Designing an antibody Fv against a Rap1a immunity protein domain

The target, a Rap1a immunity protein domain-containing protein from Pseudomonadota: MPKKLSPFSFVKHLLVSCLLLTTAALATSTATRADFIDGNALQLYCTSQNPTDDAICIVYITGAVDAFTTVDLFSEKSSDNKRVFCMPEGIQPDALKATTMTWMQRPEANLDFAATLLIWGAMKNSYGCPE

The starting Fv: VH: QVQLVQSGAEVKKPGASVKVSCKGSGYTFTSYTMHWVRQAPGQRLEWIGEILILLQYKKYNQKFKGRVTLTVDISASTAYMELSSLRSEDTAVYYCARFPVSEYGGFDIWGQGTLVTVSS VL: DVVMTQSPLSLPVTPGEPASISCRSSQSLVSIAGINGLNWYLQKPGQSPQLLIYGASNRASGVPDRFSGSGSGTDFTLKISRVEAEDVGVYYCMQQTYLPLTFGQGTKVEIK

The site considered here spans target residues Leu44 to Thr62, mostly helical with a short loop, and a helical patch from Pro93 to Lys97. Binder residues are marked HC (heavy chain) or LC (light chain) and numbered sequentially along each chain. Every structure and outcome here is computed, with nothing measured. Each variant is made from the working design, the best one so far.

Methionine goes in place of HC Tyr57 in CDR-H2, and tyrosine in place of LC Gln96 in CDR-L3. The starting Fv cannot be placed reliably on the target, so none of its residues has known partners. How does this variant stack up? Behind the working design, by prediction. Its own position is also uncertain, so contacts cannot explain the loss.

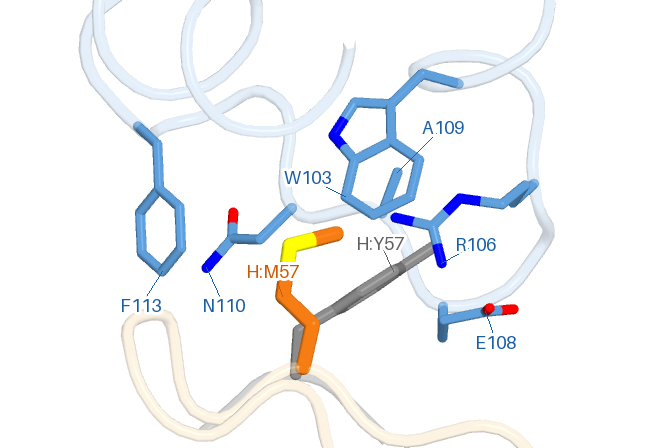
Methionine (orange) in place of HC Tyr57 (gray), with the old binder laid onto the new pose and target residues including Trp103, Arg106 and Phe113 in blue. Here and below, any dashes link polar atoms that lie close in one sampled model; a bond that most other predictions lack is treated as absent in the text.

Does a variant with valine in place of HC Glu50 and methionine in place of HC Tyr57, both in CDR-H2, at least match the working design? No, it is predicted to fall short. A charge and an aromatic ring give way to nonpolar side chains, and no dependable binding mode emerges.

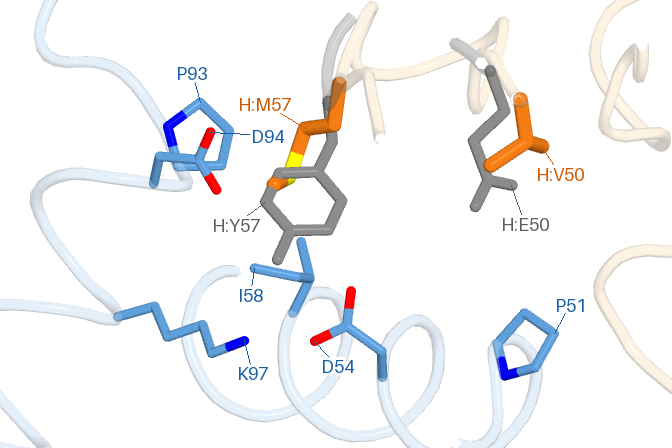
Valine in place of HC Glu50 and methionine in place of HC Tyr57, with target Pro51, Asp54, Ile58 and Pro93.

Is aspartate in place of HC Leu52 in CDR-H2, with valine in place of HC Glu103 in CDR-H3, worth pursuing? No, modelled binding is worse. The pair effectively moves a negative charge between loops, but the complex is too uncertain to show which edit hurts.

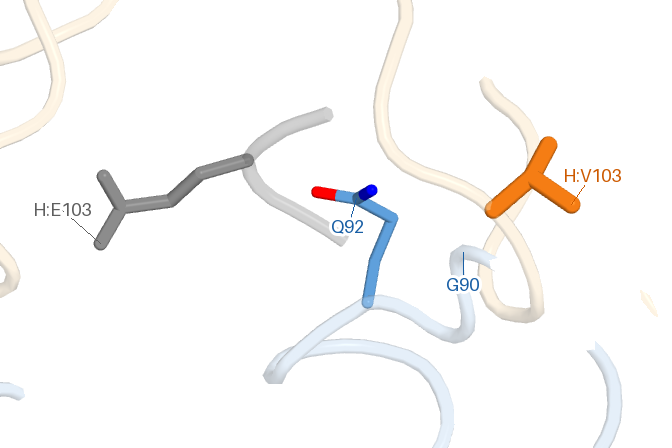
Valine in place of HC Glu103, with the old binder laid onto the new pose near target Gly90 and Gln92.

Do lysine in place of HC Leu55 and arginine in place of HC Gln56 leave binding unchanged? No, predicted binding goes down. CDR-H2 gains two adjacent positive charges, with no identifiable partners for them.

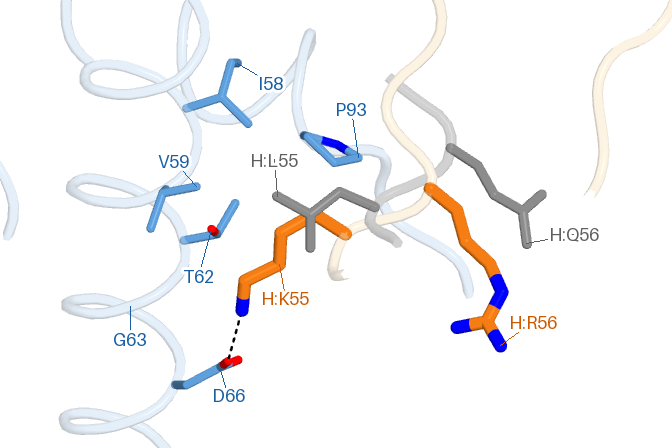
Lysine in place of HC Leu55 and arginine in place of HC Gln56, with target Ile58, Val59, Thr62 and Asp66.

Where does tyrosine in place of LC Ser31, in CDR-L1, stand relative to the working design? It is computed to lie behind. A large ring may suit this position less than a small hydroxyl side chain, though no trustworthy contacts confirm that.

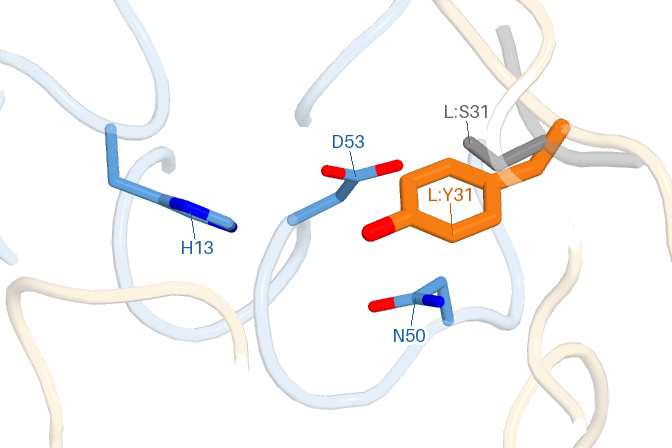
Tyrosine in place of LC Ser31, with the old binder laid onto the new pose near target His13, Asn50 and Asp53.

Does valine in place of HC Tyr57, with leucine in place of LC Ile32 in CDR-L1, bring stronger binding? No, predicted binding weakens, and the placement stays unresolved. Each variant lacking HC Tyr57 has lost ground, but always alongside another edit.

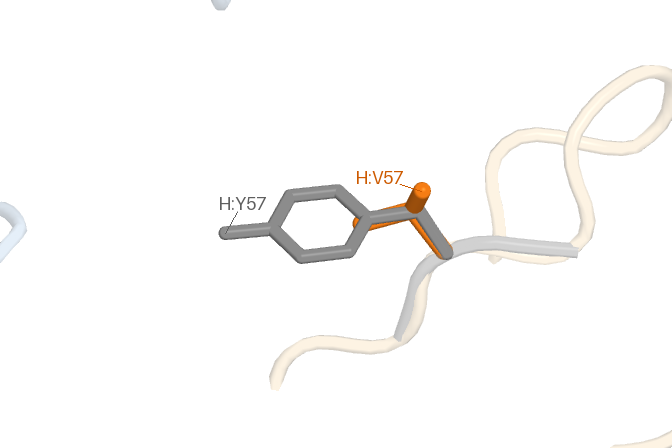
Valine in place of HC Tyr57, with the old binder laid onto the new pose and no target residue close enough to draw.

How does aspartate in place of HC Leu55, with phenylalanine in place of LC Tyr98 in CDR-L3, compare? It trails in the prediction. One edit adds a charge and the other removes a hydroxyl, with no reliable structure to explain the result. The starting Fv remains the working design.

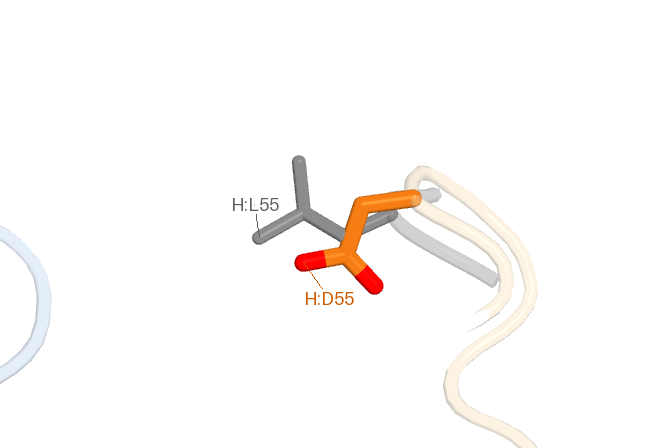
Aspartate in place of HC Leu55, with the old binder laid onto the new pose and no target residue within drawing range.

Does a variant with glutamate in place of LC Thr97 and alanine in place of LC Leu99, both in CDR-L3, clear the bar set by the working design? Yes, and its predicted binding is far better. The Fv now takes a defined position. LC Glu97 pairs backbone to backbone with target Asn50 and makes a further hydrogen bond to it, despite lying near the negative charge of target Asp53. LC Ala99 rests against target Gln49 and shares a backbone hydrogen bond with it. CDR-L3 probably anchors the Fv on this short target loop. Both edits are carried forward.

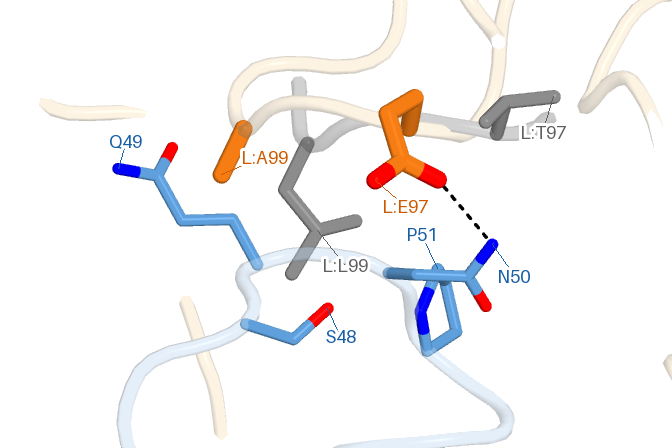
Glutamate in place of LC Thr97 and alanine in place of LC Leu99, with target Ser48, Gln49, Asn50 and Pro51.

HC Glu103 shares a backbone hydrogen bond with target Thr52, and LC Ala99 lies against target Gln49. Is glutamine in place of HC Glu103, with glutamate in place of LC Ala99, worth pursuing? No, it is predicted to bind far worse and loses its defined position. A carboxylate may be poorly accommodated beside the target loop, or glutamine may be a weaker partner for target Thr52. The two effects cannot be separated.

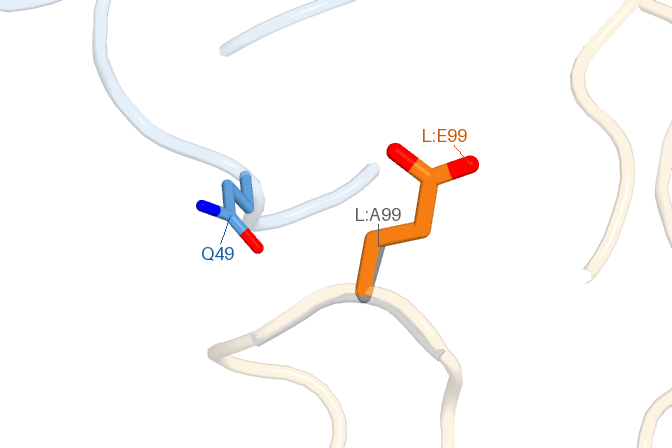
Glutamate in place of LC Ala99, with the variant laid onto the earlier design's pose beside target Gln49.

LC Ile32 nestles against target Leu44, Tyr45 and Asp53, while LC Glu97 bonds to target Asn50. Do alanine in place of LC Ile32 and asparagine in place of LC Glu97 leave binding unchanged? No, computed binding drops sharply, and contacts can no longer be assigned. Alanine may be too short to cover the hydrophobic patch, and asparagine may disturb the loop pairing. Any relief of repulsion near target Asp53 fails to compensate.

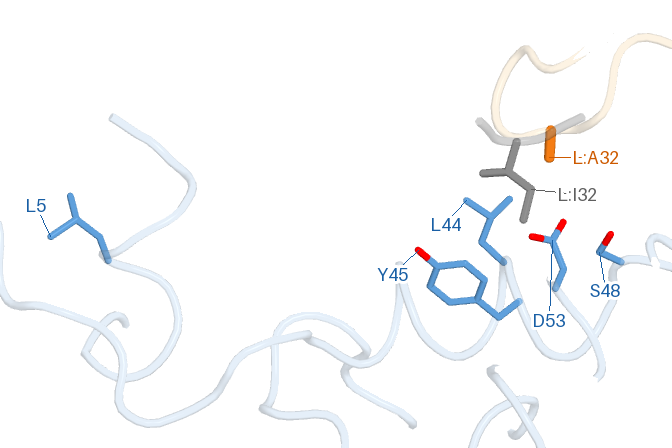
Alanine in place of LC Ile32, with target Leu44, Tyr45, Ser48 and Asp53.

Leucine in place of LC Ala99 restores the starting residue where alanine touches target Gln49. Where does this variant stand? Ahead of the working design in predicted binding, so it is kept. Leucine makes the same backbone hydrogen bond and contact with target Gln49, and elsewhere HC Lys59 comes near the like charge of target Lys97. These contacts do not explain the gain, though the larger side chain may fit more snugly. The working design now differs from the start only by LC Glu97, which credits that edit with the earlier jump.

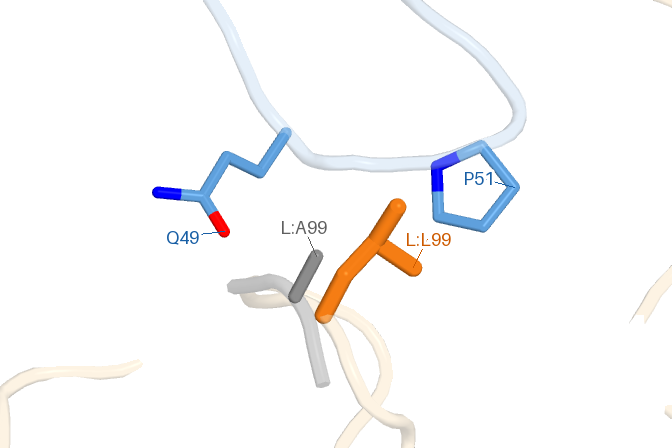
Leucine in place of LC Ala99, with target Gln49 and Pro51.

LC Gly37 in CDR-L1 has no consistent target partner, and LC Gln96 shares a backbone hydrogen bond with target Asn50. Do serine in place of LC Gly37 and glycine in place of LC Gln96 bring stronger binding? Yes, stronger binding is predicted, and both join the working design. LC Ser37 adds a hydrogen bond to target Asn50, while LC Gly96 keeps the backbone bond without a side chain. HC Glu50 also comes to rest against target Pro51. Removing the glutamine may make room for the serine hydroxyl, but neither edit is tested alone.

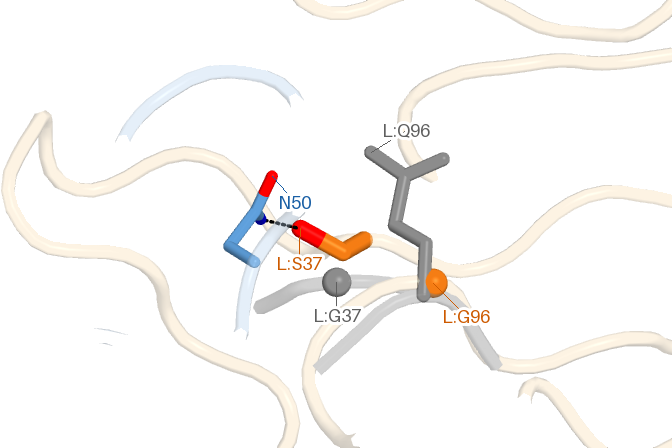
Serine in place of LC Gly37 and glycine in place of LC Gln96, with target Asn50.

HC Val101 in CDR-H3 only grazes target Thr52 and Ala55, whereas LC Glu97 holds target Asn50. How does glutamine in place of HC Val101, with asparagine in place of LC Glu97, stack up? Far behind the working design, by prediction, and without a settled position. Both variants carrying LC Asn97 fare very poorly, which casts suspicion on it, although the longer, polar glutamine could also contribute here.

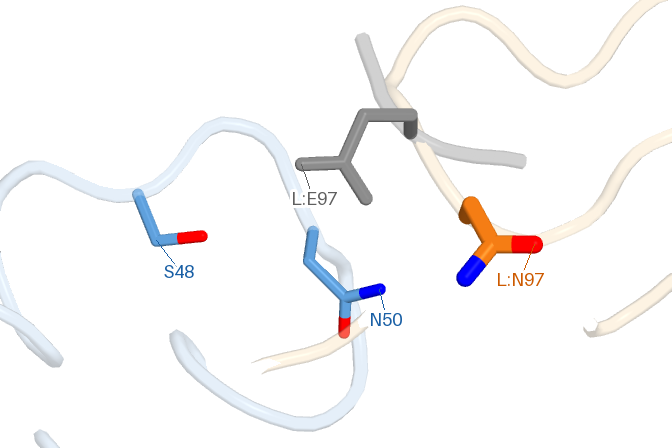
Asparagine in place of LC Glu97, with target Ser48 and Asn50.

HC Leu55 lies against target Ile58, Val59 and Thr62, and LC Ile32 against target Leu44, Tyr45 and Asp53. Does isoleucine in place of HC Leu55, with valine in place of LC Ile32, at least equal the working design? No, modelled binding falls short. HC Ile55 keeps target Ile58 but trades Val59 and Thr62 for Pro93, while LC Val32 meets the same partners with one carbon fewer. Side-chain shape and reach probably matter at one or both positions.

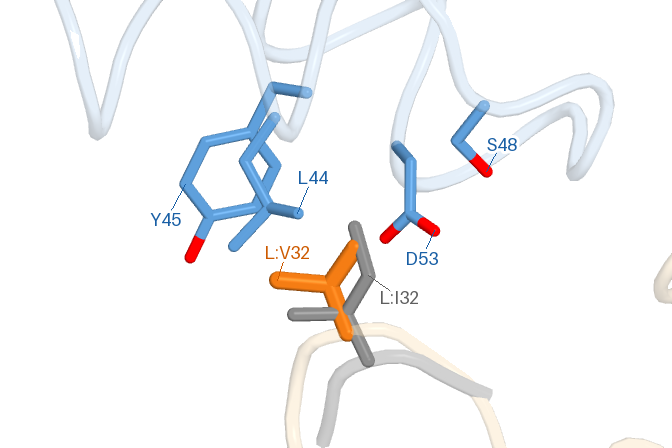
Valine in place of LC Ile32, with target Leu44, Tyr45, Ser48 and Asp53.

The best design overall has serine in place of LC Gly37, glycine in place of LC Gln96 and glutamate in place of LC Thr97. It is predicted to bind far better than the start, with moderate confidence in the modelled interface.

Its sequence: VH: QVQLVQSGAEVKKPGASVKVSCKGSGYTFTSYTMHWVRQAPGQRLEWIGEILILLQYKKYNQKFKGRVTLTVDISASTAYMELSSLRSEDTAVYYCARFPVSEYGGFDIWGQGTLVTVSS VL: DVVMTQSPLSLPVTPGEPASISCRSSQSLVSIAGINSLNWYLQKPGQSPQLLIYGASNRASGVPDRFSGSGSGTDFTLKISRVEAEDVGVYYCMQGEYLPLTFGQGTKVEIK

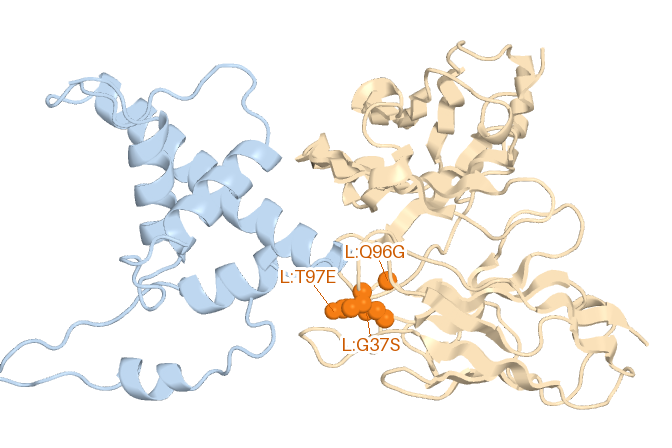
The whole final complex, with the target pale blue, the binder pale orange and side chains that differ from the start as orange spheres.

What does this target want from a binder? The predictions favor hydrogen bonds around its short loop. Target Asn50 is met by glutamate at LC 97, the best-supported choice, along with a small hydroxyl side chain at LC 37 and the glycine backbone at LC 96. Beside target Gln49, leucine does better than alanine at LC 99.

On the helices, the favored design sets branched hydrophobic side chains against the target: LC Ile32 on Leu44 and Tyr45, LC Leu101 on Pro51, HC Leu52 on Ala55, and HC Leu55 on Ile58, Val59 and Thr62. HC Tyr57 and HC Tyr104 combine packing with hydrogen bonds to target Asp54 and Asp53 respectively, and HC Glu103 bonds to target Thr52, though none of these helix contacts is tested in isolation.

The predictions argue against tyrosine at LC 31. From paired edits only, they also discourage asparagine at LC 97, glutamate at LC 99, shrinking LC Ile32, charging or reshaping HC Leu55, and replacing HC Tyr57 or HC Glu103.